# Side-chain swaps in a minibinder against RlpA

Target, the probable endolytic peptidoglycan transglycosylase RlpA from Rubrobacteraceae (possibly one domain of it): MVAGLMVFSLAAFSNEAQAEPVVASWYGPGFEGALTASGEPFNPYAYTAAHPYLPFGTQLQVCYQGCVVVTVNDRGPFVGGRGLDLSQAAAQAIGLTGPGVAVVDAQVVGQQPYAATY

Starting binder, 79 residues: EFNNENYRLTYMYHPAEGIVVVNLREKEEDNYWDPLATAIYKLYEDSVEFIEATDPEGYLSDEDYEEIEDRIQEYIESR

The predicted pose of the binder on its target:
């Protein structure tokens, strides 16, 4: 049980802790130019996502047939009817790679500094 | 050509759906790359089909779209 963390998180993230359904897809590396909107190179093996509005560095827990935490580092999707694009690794972790497009649950769970050290 | 220090044309492949999303991006002052135009293509076994584009300012000419399609076709033939 993680009661202490839950109390602290509820105070800071009460409205953002609610999971919301969103249509998600995933993408691999492009043919040319592998740069994200944040200026970071796209890394298909990192747990990242494209989101139309959330600040870069936002951490989302995304659940479908499994759950993963991704960091927003790109803008999009720009395909109509979608609200989230996942990296290849993130899609694989939740079982989205085969279906390609599905309704997933996404929930803001934190914020990373944009220039994360690693 | 758009691939220079201020503009970038990126191709994002969605394998499960068989589509390529093409974005023209512009470098902003904070080193962010904002999308200016988007085009979506469907890939078949040996051909490519234009689906739609969002380019309200007209950054991409008809010739640019032909070049984009040719590059996607080149990928199809090389895979």
């Amino acid at each position: 049980m993680v009661a202490g963390l839950m109390v602290f998180s509820l105070a800071a993230f009460s409205n953002e802790a609610q999971a919301e359904p969103v249509v998600a897809s995933w993408y691999g590396p492009g043919f040319e130019g592998a740069l994200t909107a944040s200026g970071e190179p796209f890394n298909p093996y990192a747990y990242t996502a494209a989101h139309p509005y959330l600040p870069f560095g936002t951490q989302l827990q995304v659940c479908y047939q499994g759950c993963v935490v991704v960091t927003v580092n790109d803008r999009g999707p720009f395909v109509g009817g979608r609200g989230l694009d996942l990296s290849q690794a993130a899609a694989q972790a939740i079982g989205l790679t085969g279906p390609g497009v599905a309704v997933v649950d996404a929930q803001v769970v934190g914020q990373q500094p944009y220039a994360a050290t690693y | 050509e758009f691939n220079n220090e201020n503009y970038r044309l990126t191709y994002m492949y969605h394998p499960a759906e068989g589509i390529v999303v093409v974005n023209l991006r512009e470098k902003e002052e904070d080193n962010y790359w904002d999308p200016l135009a988007t085009a979506i293509y469907k890939l078949y076994e040996d051909s490519v089909e234009f689906i739609e584009a969002t380019d309200p300012e007209g950054y991409l000419s008809d010739e640019d779209y032909e070049e984009i399609e040719d590059r996607i076709q080149e990928y199809i033939e090389s895979r």

The site is mostly loops. The binder's first strand runs along target Trp26, Tyr27 and Gly28, and its helix meets target Phe31 and Glu32. Its second and third strands cover target Ala37, Asp74, Phe78 and Val79.

All structures and outcomes here are computed predictions, plausible but untested by experiment. Each candidate is built on and compared with the baseline, the best design so far.

## 1. M12Y+H14I

In the binder's first strand, Met12 touches target Tyr27, while His14 contacts target Trp26 and Tyr27 and hydrogen-bonds to the Trp26 backbone. Should both swaps be made, recognition of the target is predicted to deteriorate sharply. No reliable pose emerges. Isoleucine cannot make histidine's side-chain hydrogen bond, but either swap could be responsible.

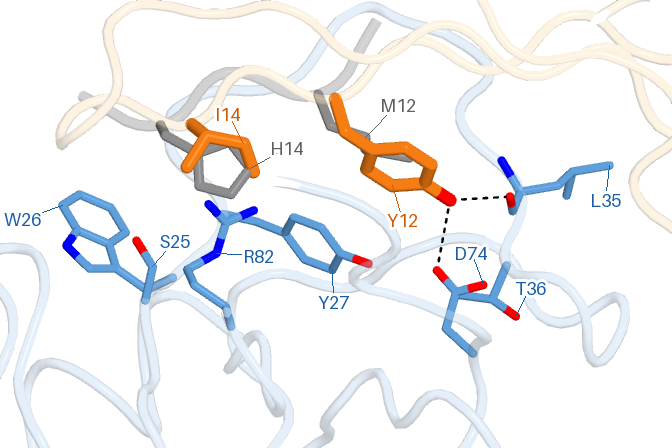
M12Y+H14I near target Trp26 and Tyr27, with old side chains gray, new ones orange and target residues blue. These views use one predicted model apiece and draw its polar contacts as dashes; only those that persist from model to model count as bonds in the text.

## 2. E17L

Binder loop residue Glu17 forms a salt bridge with target Arg82 and rests against target Val101. Versus the baseline, the E17L variant is probably the weaker binder. Its placement is uncertain. Leucine has no charge to pair with the arginine, which may explain the loss.

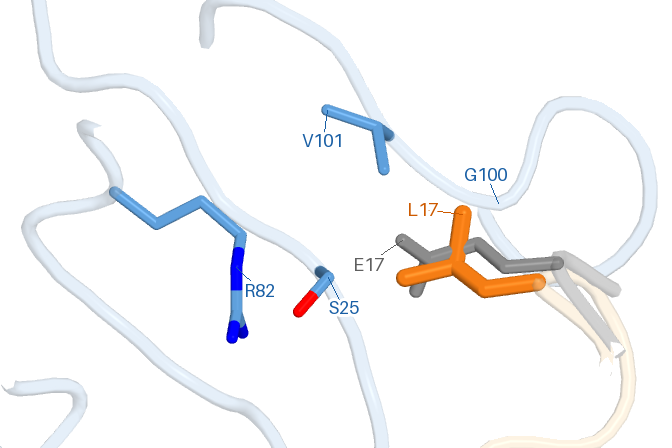
E17L beside target Arg82 and Val101.

## 3. Y11H+T38F

Binder Tyr11, in the first strand, lies against target Phe31 and Glu32; binder Thr38, in the third, meets target Phe78. Following Y11H+T38F, the complex shows severely impaired predicted binding. The binder cannot be placed with confidence. A smaller, more polar ring at 11 and crowding at 38 are both possible causes.

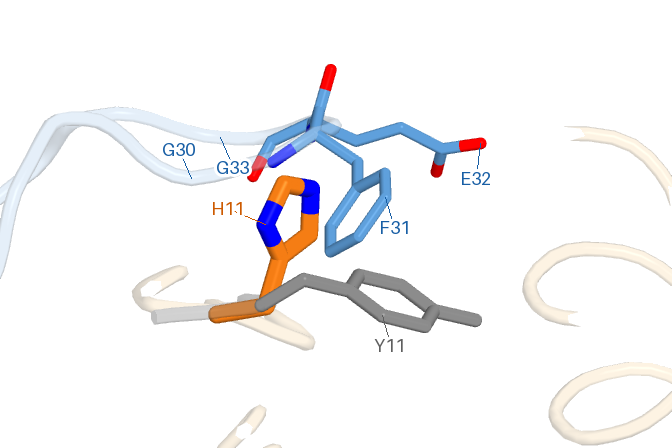
Y11H laid onto the earlier pose, near target Phe31 and Glu32.

## 4. Y13L

Binder Tyr13, in the first strand, shares a backbone hydrogen bond with target Gly28 and touches target Phe31. With Y13L, the binder likely ranks above the baseline. Leucine keeps both interactions, and binder Met12, Pro35 and Arg71 gain contacts with target Phe42, Arg75 and Phe31, respectively. A smaller hydrophobic side chain may let the surfaces settle closer. Y13L is carried forward.

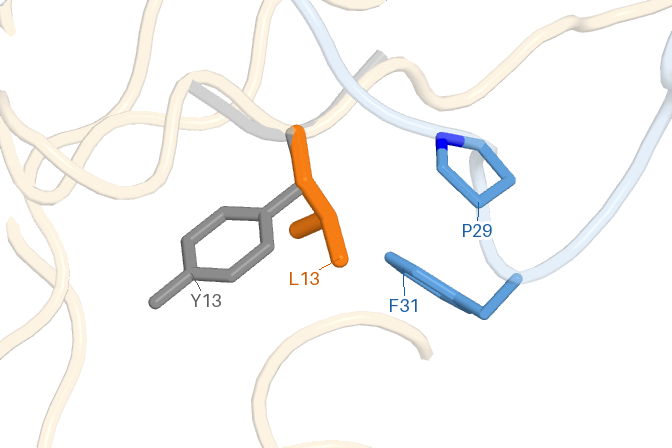
Y13L beside target Pro29 and Phe31.

## 5. N31F

Binder Asn31, in the third strand, only grazes target Ser38, Gly39, Thr117 and Tyr118. Should N31F be made, recognition is expected to deteriorate greatly. The new ring reaches target Phe56, but the pose shifts. Binder Tyr32 loses that same partner, and binder Arg25 loses its salt bridge to target Asp74. The added bulk seems to displace more useful contacts.

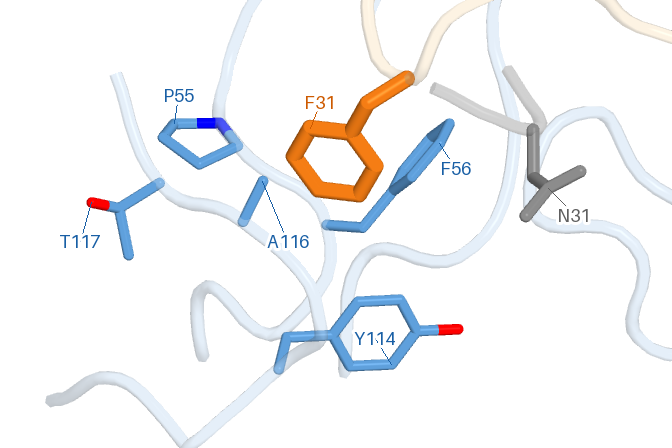
N31F near target Phe56 and Tyr114, with the old binder laid onto the new pose.

## 6. D30V

Binder loop residue Asp30 just brushes target Thr117. Versus the baseline, the D30V variant is probably a much weaker binder. Valine makes only glancing contact with target Ala37 and Phe56, while the salt bridge to target Asp74 and contacts from binder Arg8 and Met12 are lost. A branched hydrophobic residue may distort this loop.

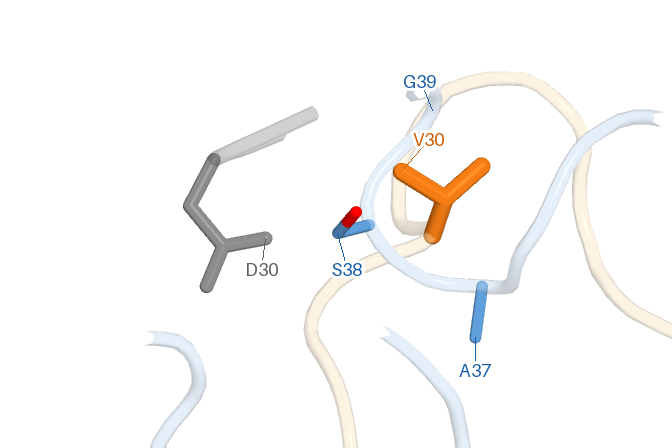
D30V near target Ala37, Ser38 and Gly39, with the old binder laid onto the new pose.

## 7. Y11M

In the baseline, binder Tyr11 meets target Phe31 and Glu32 through both packing and backbone hydrogen bonds. Following Y11M, modelled binding is greatly impaired. No dependable pose is found. Flexible methionine may be a poor substitute for tyrosine's broad ring, consistent with the earlier candidate containing histidine here.

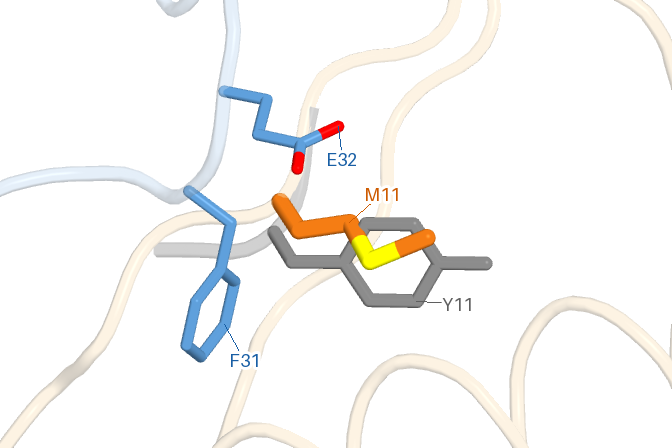
Y11M beside target Phe31 and Glu32.

## 8. E17I

Binder Glu17 still pairs with target Arg82 and touches target Val101. With E17I, the binder likely ranks below the baseline. Isoleucine sits against target Gly100 and Val101, and binder His14 gains a hydrogen bond to target Ser25, but the salt bridge goes, as do contacts from binder Val20 and Thr38. As with leucine, hydrophobic surface apparently cannot replace the charge.

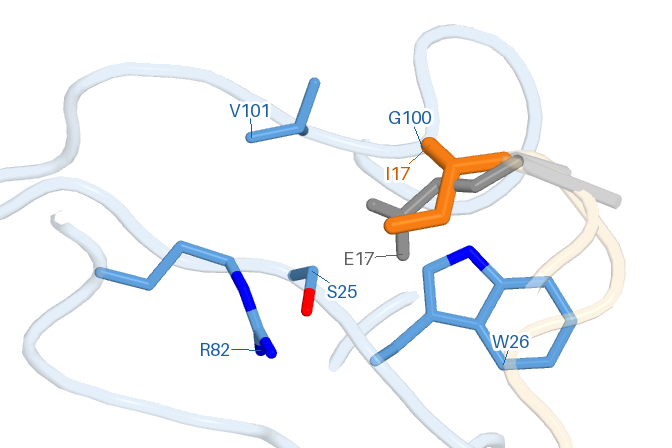
E17I among target Arg82, Gly100 and Val101.

## 9. I40F

Binder Ile40, in the third strand, leans on target Val79. Should I40F be made, predicted recognition deteriorates. Phenylalanine reaches both Phe78 and Val79 of the target, yet binder His14 loses its hydrogen bond to target Trp26 and binder Ala16 leaves that residue. Accommodating the ring may disturb distant parts of the interface.

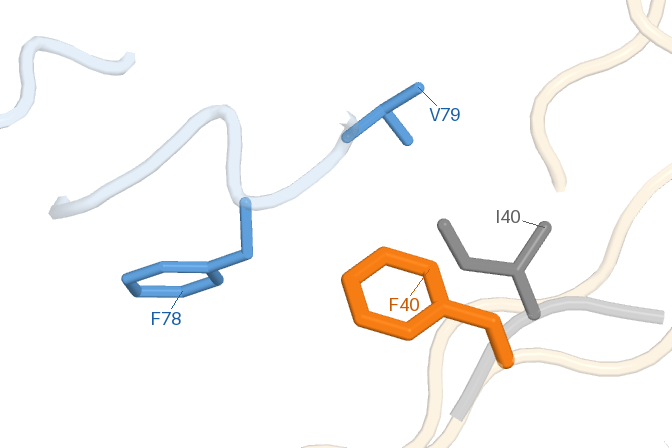
I40F beside target Phe78 and Val79.

## 10. I40V

This swap shortens binder Ile40, the partner of target Val79. Versus the baseline, the I40V variant is probably about as good a binder. Valine scarcely reaches that partner, and binder Met12 gains contact with target Gly30. Close packing at position 40 seems to contribute little. The baseline keeps isoleucine.

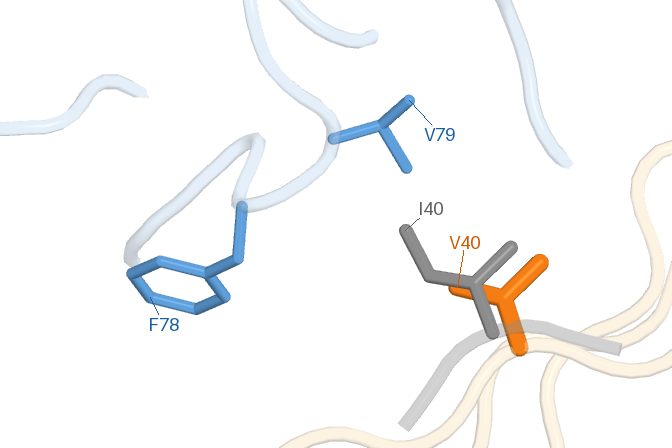
I40V beside target Phe78 and Val79.

## 11. E17F+I40Y

Binder Glu17 contacts target Arg82 and Val101, and binder Ile40 contacts target Val79. Following E17F+I40Y, the complex shows greatly impaired computed binding. Its geometry is uncertain. Removing the charge at 17 and adding a ring at 40 may compound the separate losses seen earlier, though their shares are unknown.

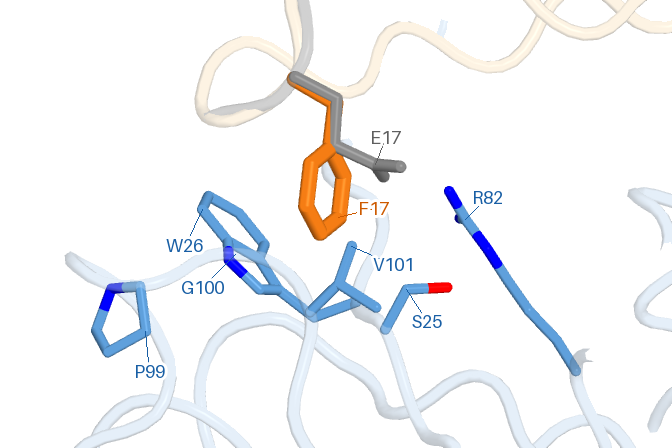
E17F laid onto the earlier pose, near target Trp26, Arg82 and Val101.

## 12. Y75A

Tyr75, on the binder's helix, rests against target Phe31. With Y75A, the binder likely ranks far below the baseline. Alanine still touches that ring, and binder Met12 gains target Ala34, so the contacts alone do not explain the drop. A methyl group may simply bury too little of the aromatic surface.

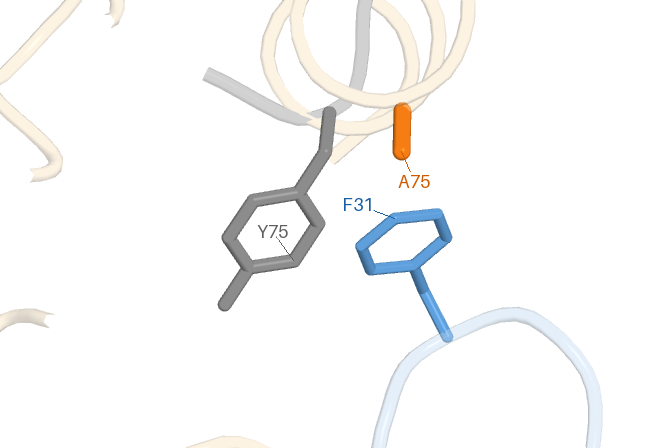
Y75A beside target Phe31.

## 13. P35S

Binder Pro35, in the third strand, touches target Arg75 and Phe78. Should P35S be made, recognition is predicted to improve. Serine retains target Phe78, which binder Val21 now also reaches. Binder Arg25 adds contact with target Ala37 and a hydrogen bond to the target Arg75 backbone, although binder Arg8 and Val20 lose contacts. Removing proline's backbone constraint may let the sheet fit better. P35S joins the baseline.

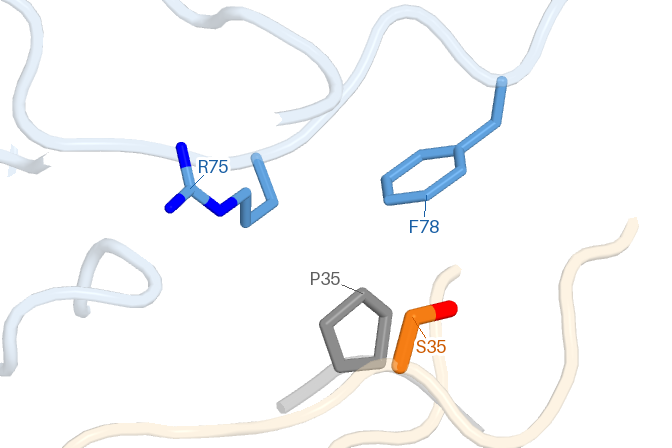
P35S beside target Arg75 and Phe78.

## 14. E1N+N31G

Binder Glu1 has no lasting target contact, and binder Asn31 only skims target Ser38. Versus the baseline, the E1N+N31G variant is probably the stronger binder. Neither new residue holds a steady contact. Binder Arg8 and Val20 regain target Leu35 and Phe31, respectively, and binder Met12 trades target Phe42 for Phe78. Glycine may ease the nearby turn, which would fit the cost of bulk at 31, but neither swap is tested alone. Both are carried forward.

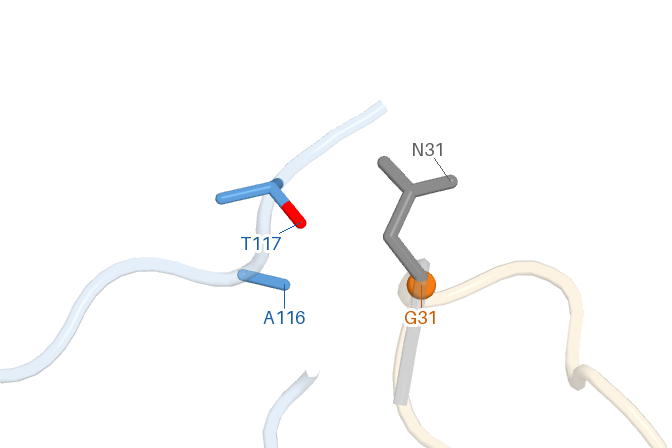
N31G near target Ala116 and Thr117.

## 15. P15H

Binder loop residue Pro15 lies against target Trp26. Following P15H, predicted binding is essentially unchanged. Histidine keeps that contact, reaches target Gly28 and hydrogen-bonds to the target Pro29 backbone, while binder Arg71 loses its salt bridge to target Glu32. Gains and losses may cancel. The baseline keeps proline.

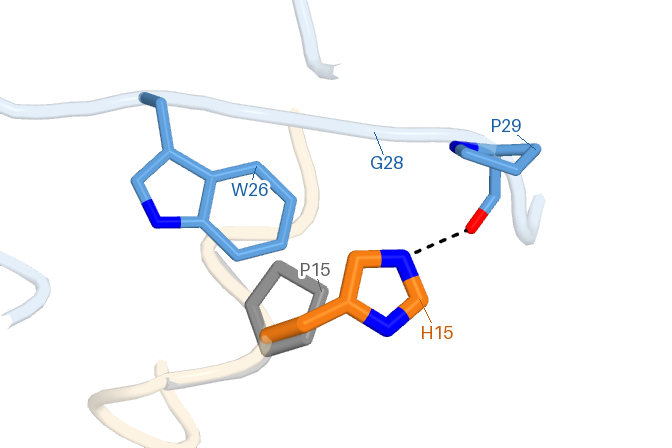
P15H beside target Trp26, Gly28 and Pro29.

## 16. R25D

Binder Arg25, in the second strand, pairs with target Asp74, touches target Ala37 and hydrogen-bonds to the target Arg75 backbone. With R25D, the binder likely ranks far below the baseline. Aspartate makes no stable contact, and binder Met12 and Val21 leave target Phe78. The short acidic side chain probably lacks the reach and may be repelled by target Asp74.

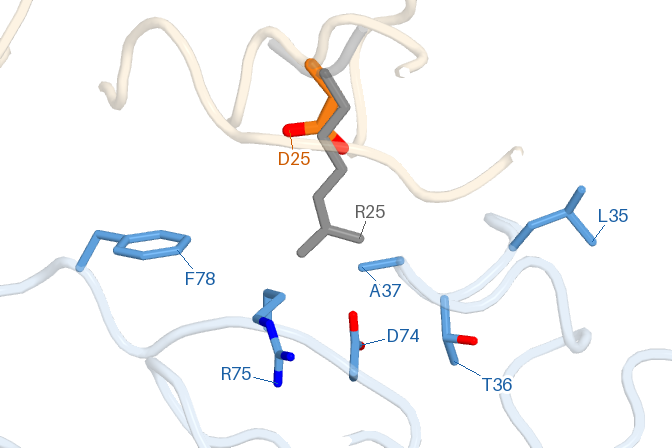
R25D near target Ala37, Asp74 and Arg75.

## 17. R8Y+L13V

In the first strand, binder Arg8 touches target Leu35, and binder Leu13 bonds backbone to backbone with target Gly28. Should both swaps be made, recognition is expected to deteriorate. Tyrosine contacts target Gly33 and Leu35, hydrogen-bonding to the latter's backbone. Valine keeps the backbone bond and touches target Phe31, while binder Met12 loses target Phe78. These mostly added contacts do not explain the decline.

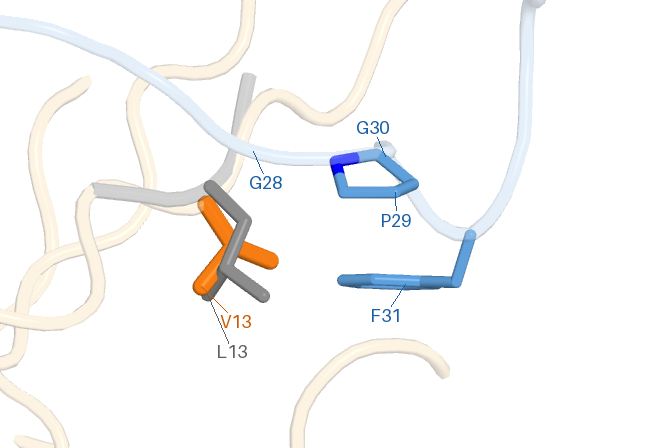
L13V beside target Gly28 and Phe31.

## 18. A16G

Binder loop residue Ala16 sits against target Trp26. Versus the baseline, the A16G variant is probably the weaker binder. Glycine only grazes target Trp26, Thr97 and Gly100. Losing the methyl group likely removes useful packing and loosens the loop.

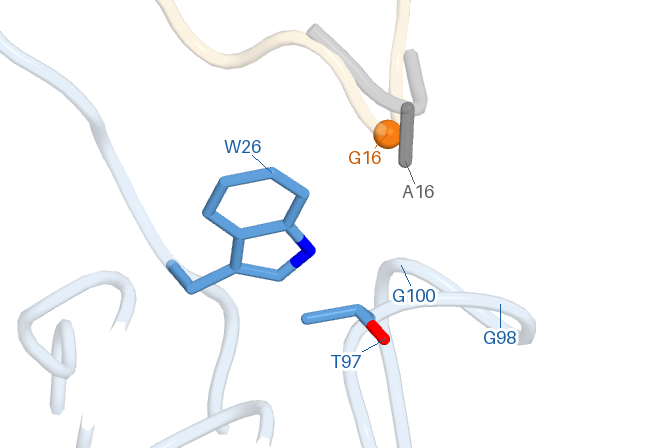
A16G near target Trp26, Thr97 and Gly100.

## The best design and what the target favors

Candidate 14, carrying E1N+Y13L+N31G+P35S, is the best overall. It is predicted to bind far better than the start, with a confidently modelled interface.

Final sequence: NFNNENYRLTYMLHPAEGIVVVNLREKEEDGYWDSLATAIYKLYEDSVEFIEATDPEGYLSDEDYEEIEDRIQEYIESR

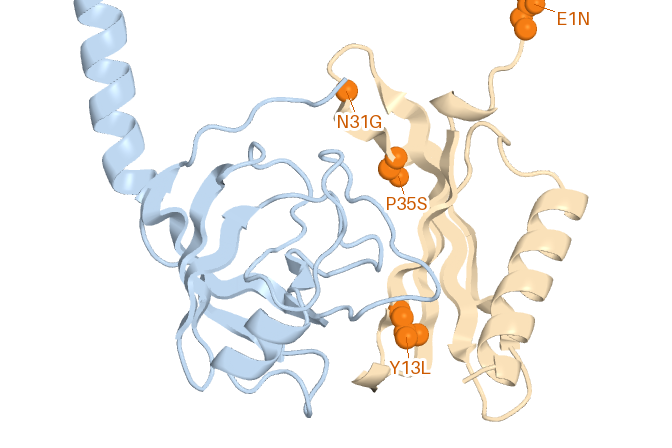
The final complex, with the target pale blue, the binder pale orange and side chains that differ from the start as orange spheres.

The predictions favor a binder that hydrogen-bonds to the target backbone at Trp26, Gly28 and Ala37, here through binder His14, Leu13 and Trp33, and covers the nearby aromatic rings. Target Phe31 appears best served by large aromatics at binder positions 11 and 75, with leucine preferred to tyrosine at 13. Target Trp26 suits the small hydrophobic side chain of binder Ala16, while target Phe78 is covered by binder Met12, Val21, Asn23, Ser35 and Thr38.

They also favor complementary charges: binder Glu17 facing target Arg82, and binder Arg25 facing target Asp74. Within the binder, serine is preferred to proline at 35 and glycine fits at 31, at least alongside Asn1. Histidine at 15 and valine at 40 are tolerated.

The predictions argue against removing either of those charges, replacing binder Tyr11 or Tyr75 with smaller residues, putting valine at 30, or adding rings at 31 or 40. An extra local contact seems to be worth little when it unsettles the rest of the interface.